Nanobody substitutions against a bacterial cupin domain

The surface this nanobody covers combines strands, a short helical stretch and several loops, with aromatic, aliphatic and acidic side chains. It belongs to a bacterial (S)-ureidoglycine aminohydrolase cupin domain-containing protein.

Target sequence: MTASTFRLTPNPEGMTPSEFTNPSSFTTGDKTEMNLFAYASEDERLLSGVWECAPAREDYPDGYPVHEMMHIISGSVTLTQPDGRSETFTAGDTFFIPKGSPCTWENTQTMRKFYMIAGFV

Starting nanobody: EVQLVESGGGLVQPGRSLTLSCAASGFTLENQNVGWYRQAPGKQRELVAAIKFGYKIYADSVKGRFTISRDNAKNSIYLQMNSLRPEDTALYYCAAERVRSYGSETYWGQGTQVTVSS

This is the structural model for those sequences.
Amino acid sequence: MTASTFRLTPNPEGMTPSEFTNPSSFTTGDKTEMNLFAYASEDERLLSGVWECAPAREDYPDGYPVHEMMHIISGSVTLTQPDGRSETFTAGDTFFIPKGSPCTWENTQTMRKFYMIAGFV
Amino acid sequence: EVQLVESGGGLVQPGRSLTLSCAASGFTLENQNVGWYRQAPGKQRELVAAIKFGYKIYADSVKGRFTISRDNAKNSIYLQMNSLRPEDTALYYCAAERVRSYGSETYWGQGTQVTVSS
Repeated sequence: MTASTFRLTPNPEGMTPSEFTNPSSFTTGDKTEMNLFAYASEDERLLSGVWECAPAREDYPDGYPVHEMMHIISGSVTLTQPDGRSETFTAGDTFFIPKGSPCTWENTQTMRKFYMIAGFV
Repeated sequence: EVQLVESGGGLVQPGRSLTLSCAASGFTLENQNVGWYRQAPGKQRELVAAIKFGYKIYADSVKGRFTISRDNAKNSIYLQMNSLRPEDTALYYCAAERVRSYGSETYWGQGTQVTVSS
């Protein structure tokens, strides 16, 4: 067997600036975004890592583009559905957004998460 | 051999439109993060537009004017550039990114020149 386990920690070495958020979606003057792909499957269909983002708001009226599981490390994020129902997830919470779910993402302070994504192809 | 070939650049007047194309060979773009970058003389290369894991990302200076798209059947990406301004003058590059654990590999085209001038 050649598969191996590795530890993913909340503040890993190798975080680098990333550009997954439209610059116009940041809600303050802080546009800081950082990411580490701690795992990428060989076929590039499953990715997992750590992501951090300054306050931002993004609408997905046509649906979230990926299946994503998230665990909030610090800060919080609020997800709002088209009918106006919303839920805020804070440090220690784990949740999932199925691909195609229409929603609005908003973090009003810097937040950091573990994530795993699939279905982006 | 992996190859990205841009086309569609040229000289255009301000306010006009232009479509850039990028055809890939030696690999399939469908599974890759892809984008358009540009470099004006004396400036660093900057992101113009990208498709990253299904997310479309645009630089502030082009949002609302430029549109990135992908045609998987033609293994190509496009940049529709509307309402062109002189400050859009640059060499435009196509790029594709293969994501790896703790890194990535980026492949670049040779670039196509866009000049916006009266």

Every structure and every effect on binding here is computed, not measured. Numbering runs sequentially along each chain, not by an antibody scheme. Substitutions are always in the binder, and each mutant is compared with the template, the best design so far.

1. Problem: If F53V and Y102V are made together, does binding suffer? Solution: Yes, predicted binding suffers greatly. In the template, F53 of CDR2 lies against target F20, F37, L47, I117 and F120, while Y102 of CDR3 rests on target L36 and A38. Valines probably cover these hydrophobic surfaces less well, but the mutant cannot be placed reliably.

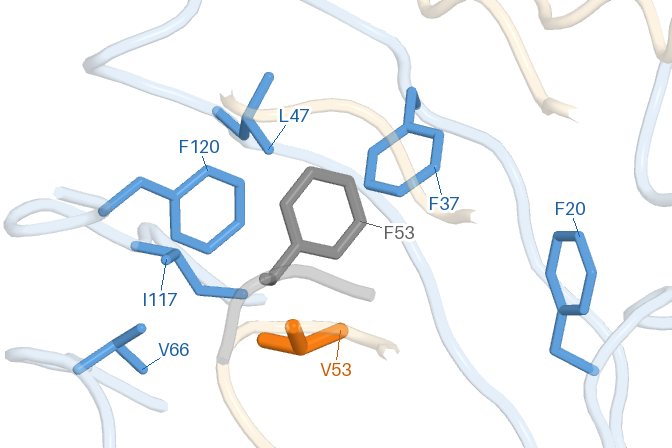
F53V beside target F20, F37 and F120, with the old side chain gray, the new one orange and target residues blue. The close-ups each come from a single predicted structure, whose polar contacts are dashed; the text follows the consensus of the predictions, so the two can differ.

2. Problem: True or false: F53V with Y102K strengthens binding. Solution: False; predicted binding gets much weaker. The same rings are removed, and a charged side chain replaces the one that meets target L36 and A38. With no trustworthy pose, the loss cannot be divided between the substitutions.

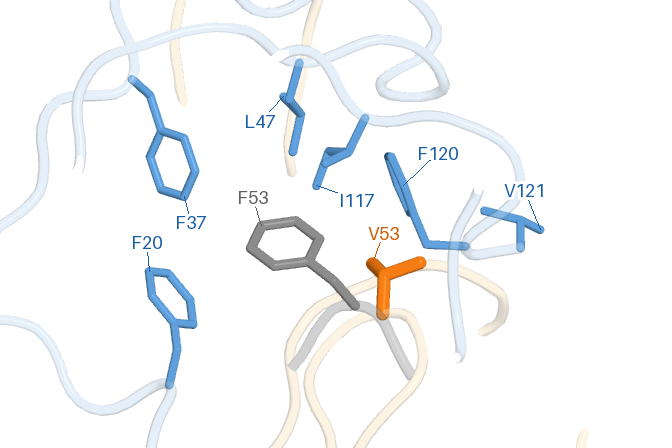
F53V laid onto the template's pose, near target F20, F37 and L47.

3. Problem: What is your best estimate: does E30L with F53N strengthen, weaken or preserve binding? Solution: Weakens, by this estimate. E30 in CDR1 leans on target V121 in the template, and the new contacts are uncertain. A polar asparagine plausibly suits the hydrophobic surroundings of binder position 53 poorly, though E30L may contribute.

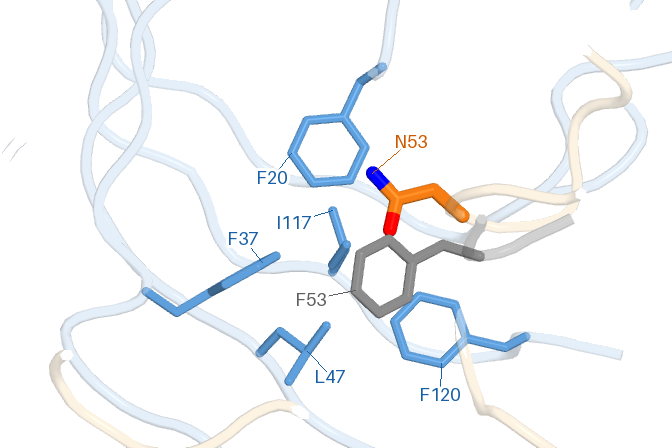
F53N among target F20, F37, L47 and F120.

4. Problem: How would you describe the impact of G54A with S101R? Solution: Strongly negative, the prediction says. G54 in CDR2 only grazes target P65, and S101 in CDR3 hydrogen-bonds to the backbone of target A40. Arginine may forfeit that bond, or alanine may strain CDR2; no dependable pose emerges to decide.

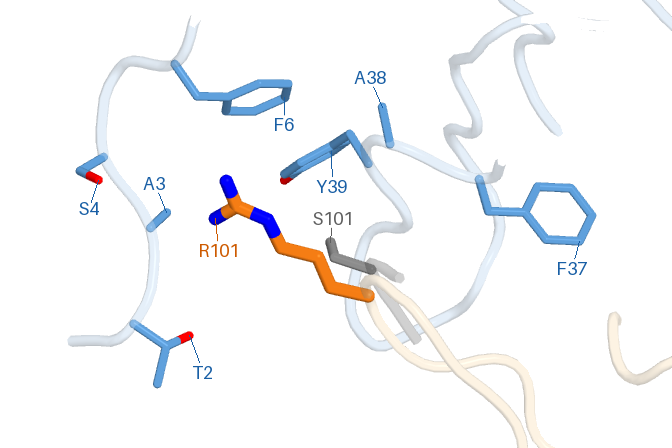
S101R near target F37, A38 and Y39.

5. Problem: Up, down or flat: how does Y102L affect binding? Solution: Flat, as modelled. Leucine keeps both the packing against target L36 and A38 and the backbone hydrogen bond with target F37, so the ring seems dispensable. Binder Y55 adds contacts with target Y64, V66 and E68, without net benefit. The starting design remains the template.

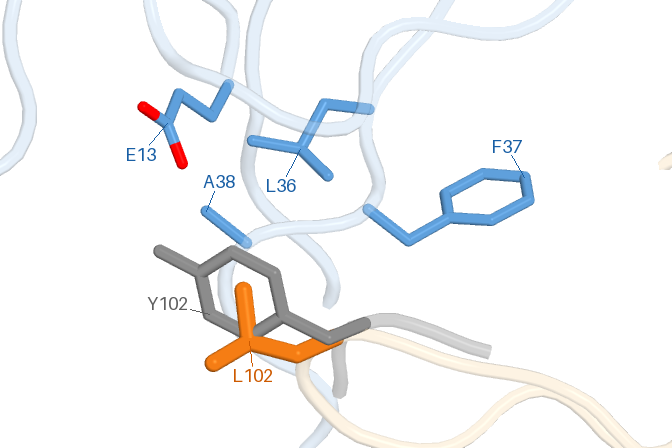
Y102L beside target L36, F37 and A38.

6. Problem: If K56P is made in CDR2, does binding suffer? Solution: No, predicted binding improves. Lysine and proline both hydrogen-bond through their backbone to target N22, so the contacts do not explain the gain. Proline may hold the backbone in a useful shape. K56P joins the template.

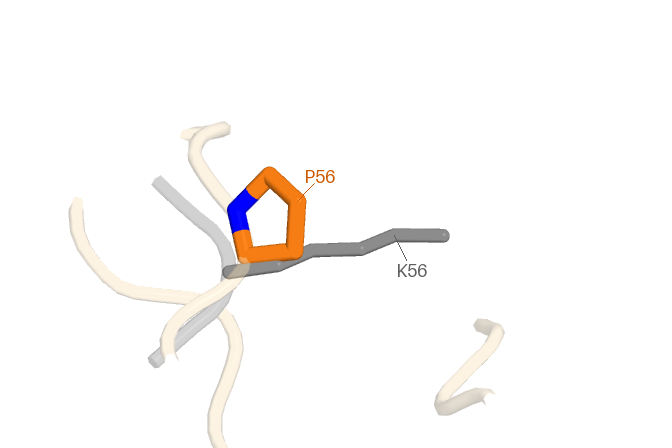
K56P, with no target residue close enough to be drawn.

7. Problem: True or false: K52V with G54M, both in CDR2, strengthens binding. Solution: False; modelled binding gets weaker. The nanobody sits differently: its residue 52 moves from target F20 to F120, while its M54 meets target F20 and W51. New hydrophobic contacts need not repay the loss of the old arrangement.

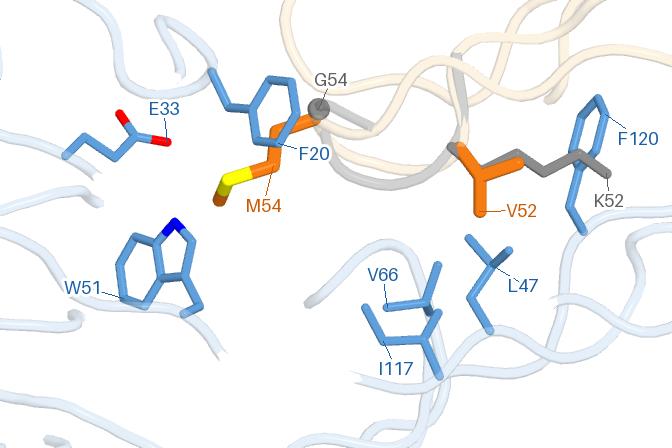
K52V and G54M near target F20, W51 and F120, with the old binder laid onto the new pose.

8. Problem: By your best estimate, does Y55I with S101T strengthen, weaken or preserve binding? Solution: Strengthens, by this prediction. I55 in CDR2 gives up tyrosine's hydrogen bonds to target E58 and D59 but still rests on target Y60 and P65. Binder T101 retains the bond to target A40 and, with an extra methyl group, also reaches target Y39. Either substitution could be responsible, and both are carried forward.

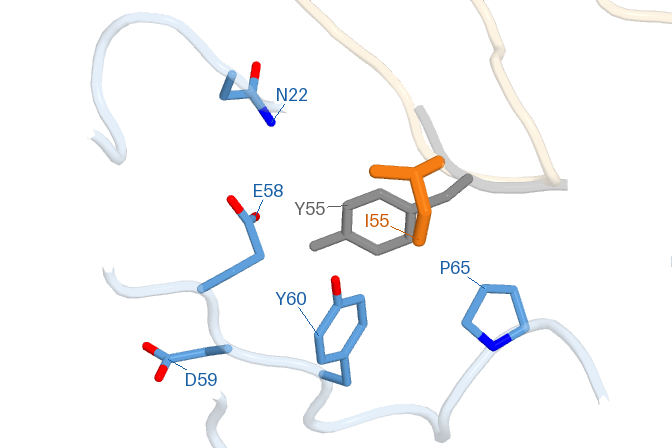
Y55I beside target E58, Y60 and P65.

9. Problem: How would you describe the impact of K52L with P56K? Solution: Very negative, as computed. The pose changes, binder residue 52 leaves target F20 for V66 and F120, and the restored K56 lacks proline's backbone bond to target N22. Undoing a helpful substitution probably explains part of the drop.

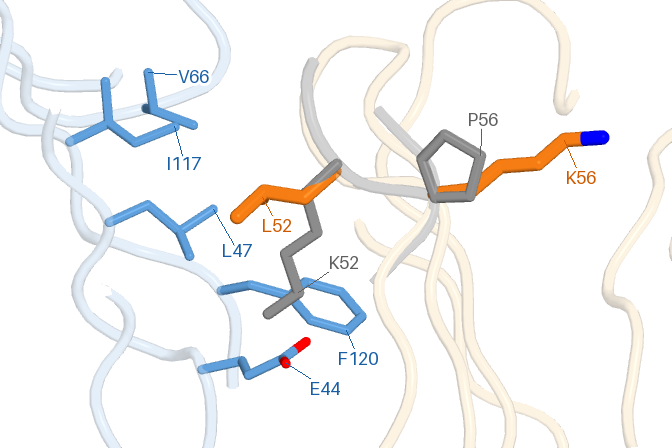
K52L and P56K with target V66, I117 and F120, the old binder laid onto the new pose.

10. Problem: Up, down or flat: where does K52R with I55R send binding? Solution: Far down, in the prediction. Binder R52 adds a salt bridge to target E19, and R55 hydrogen-bonds to target F20 and Y60, but isoleucine's contact with target P65 disappears. So do CDR3 hydrogen bonds to target E42 and E44. The new polar contacts apparently fail to compensate.

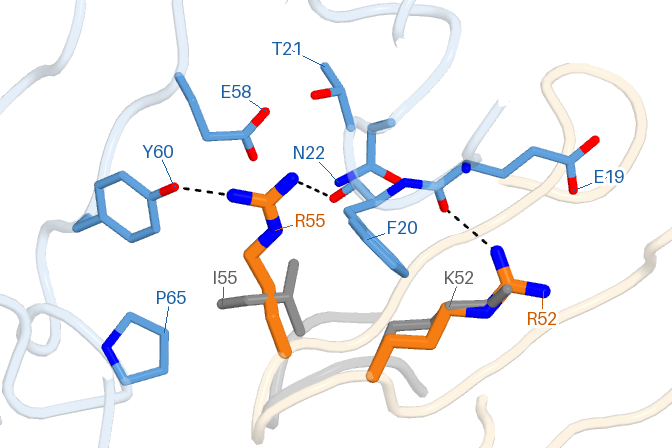
I55R and K52R near target E19, F20, E58 and Y60.

11. Problem: If Q32K and V99I are made, does binding suffer? Solution: No, it is expected to improve. In CDR1, K32 turns a hydrogen bond with target E44 into a salt bridge. In CDR3, the larger I99 keeps valine's contacts with target F37, E44 and L47 and extends to F120. Both make chemical sense, neither is tested alone, and both enter the template.

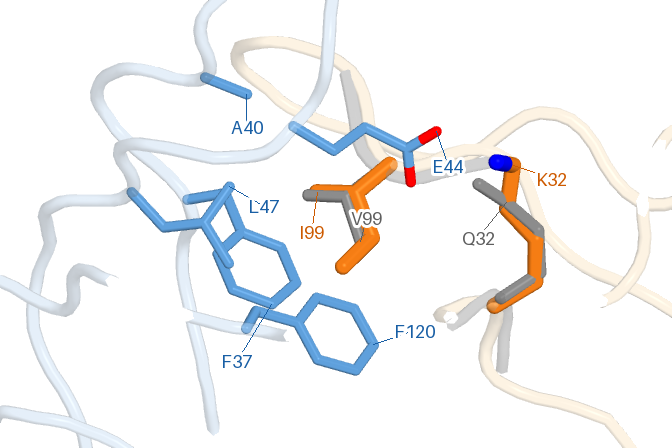
V99I and Q32K beside target F37, E44, L47 and F120.

12. Problem: True or false: F53Y strengthens binding. Solution: False; predicted binding gets far weaker. Tyrosine touches target F20, F37, L47 and F120 just as phenylalanine does, but binder K32 loses its salt bridge and binder N33 its contact with target F120. The hydroxyl may be costly to bury in this nonpolar patch and may shift the interface.

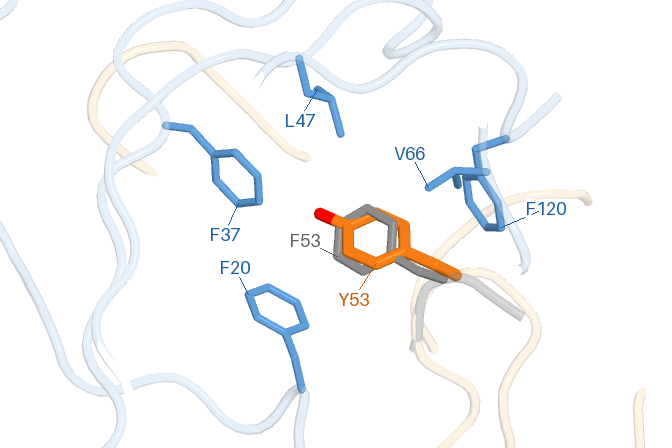
F53Y among target F20, F37, L47 and F120.

13. Problem: Would you estimate that F53V alone strengthens, weakens or preserves binding? Solution: Weakens, by this calculation. Valine touches target F20, I117 and F120 but no longer F37 or L47. It appears suitably hydrophobic, yet too short to span the patch.

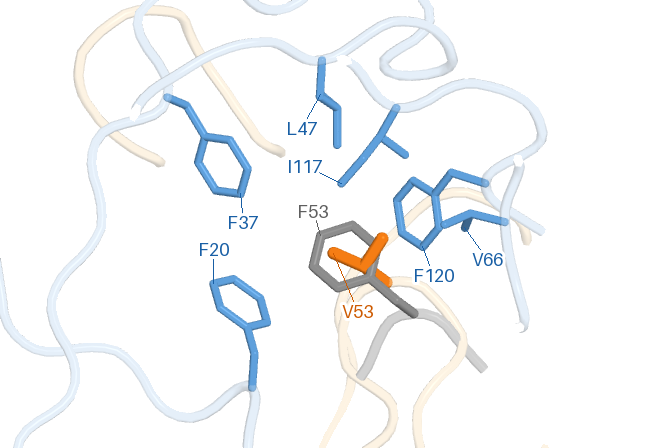
F53V with target F20, F37, L47, I117 and F120.

14. Problem: What impact do you expect from G54K with I57R in CDR2? Solution: Negative, according to the prediction. Binder R57 keeps isoleucine's contacts with target T21 and N22 and adds a salt bridge to target E58. Binder K54 bonds to the target backbone at G119 and F120, where glycine makes little contact, but approaches target K99. Repulsion between the lysines may outweigh the gains.

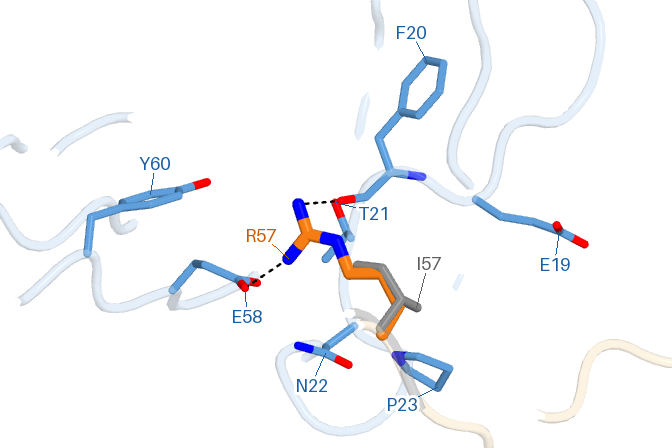
I57R near target F20, T21, N22 and E58.

15. Problem: Up, down or flat: how does F53R with T101I affect binding? Solution: Sharply down, as modelled. No reliable pose is found. Presumably a charge is unwelcome in the patch that binder F53 covers, and isoleucine lacks threonine's hydroxyl for bonding to target A40.

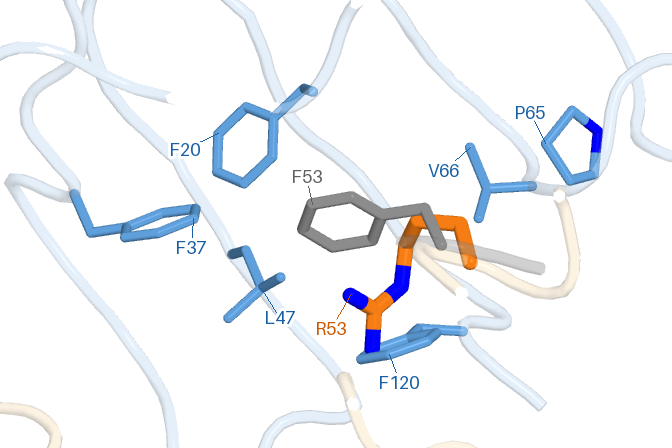
F53R laid onto the template's pose, near target F20, F37 and F120.

16. Problem: If T101V and Y102L are made, does binding suffer? Solution: Yes, predicted binding suffers badly. Binder V101 touches target A38 and Y39 but loses the bond to A40. Binder L102 loses its hold on target L36 to A38, and binder K32 its salt bridge. Since Y102L alone is neutral in an earlier template, suspicion falls on the missing hydroxyl, though the pairing may matter.

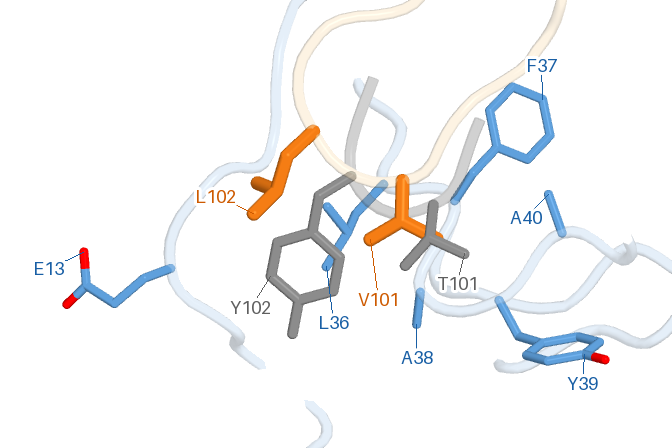
T101V and Y102L beside target L36, A38, Y39 and A40.

The best design overall is mutant 11, carrying Q32K, Y55I, K56P, V99I and S101T. It is predicted to bind far better than the start, with a confidently modelled interface.

Its sequence: EVQLVESGGGLVQPGRSLTLSCAASGFTLENKNVGWYRQAPGKQRELVAAIKFGIPIYADSVKGRFTISRDNAKNSIYLQMNSLRPEDTALYYCAAERIRTYGSETYWGQGTQVTVSS

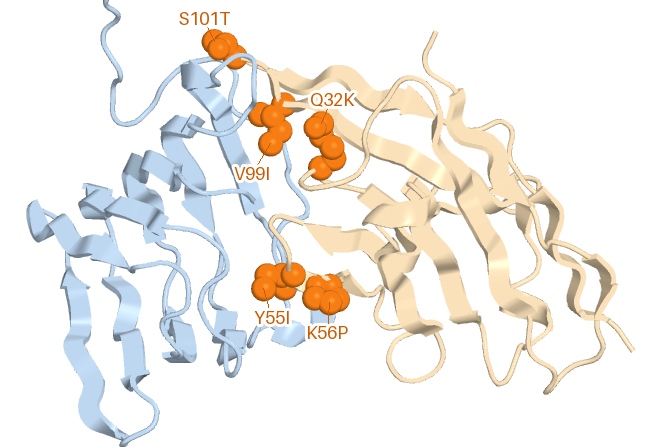
The whole final complex, with the target pale blue, the binder pale orange and side chains that differ from the start as orange spheres.

What, then, does this target want? The predictions favor phenylalanine at binder position 53, spanning target F20, F37, L47 and F120, and proline at 56, whose backbone meets target N22. On evidence from paired substitutions, they also favor isoleucine at binder positions 55 and 99, lysine at 32 facing target E44, and a small hydroxyl-bearing residue at 101 for target A40. Binder position 102 seems to need a sizeable hydrophobic side chain against target L36 and A38, with tyrosine the safer choice.

The predictions argue against smaller, more polar or charged residues at binder position 53 and, less directly, against removing the hydroxyl at 101 or replacing K52 or G54. Extra salt bridges alone are no guarantee of better predicted binding.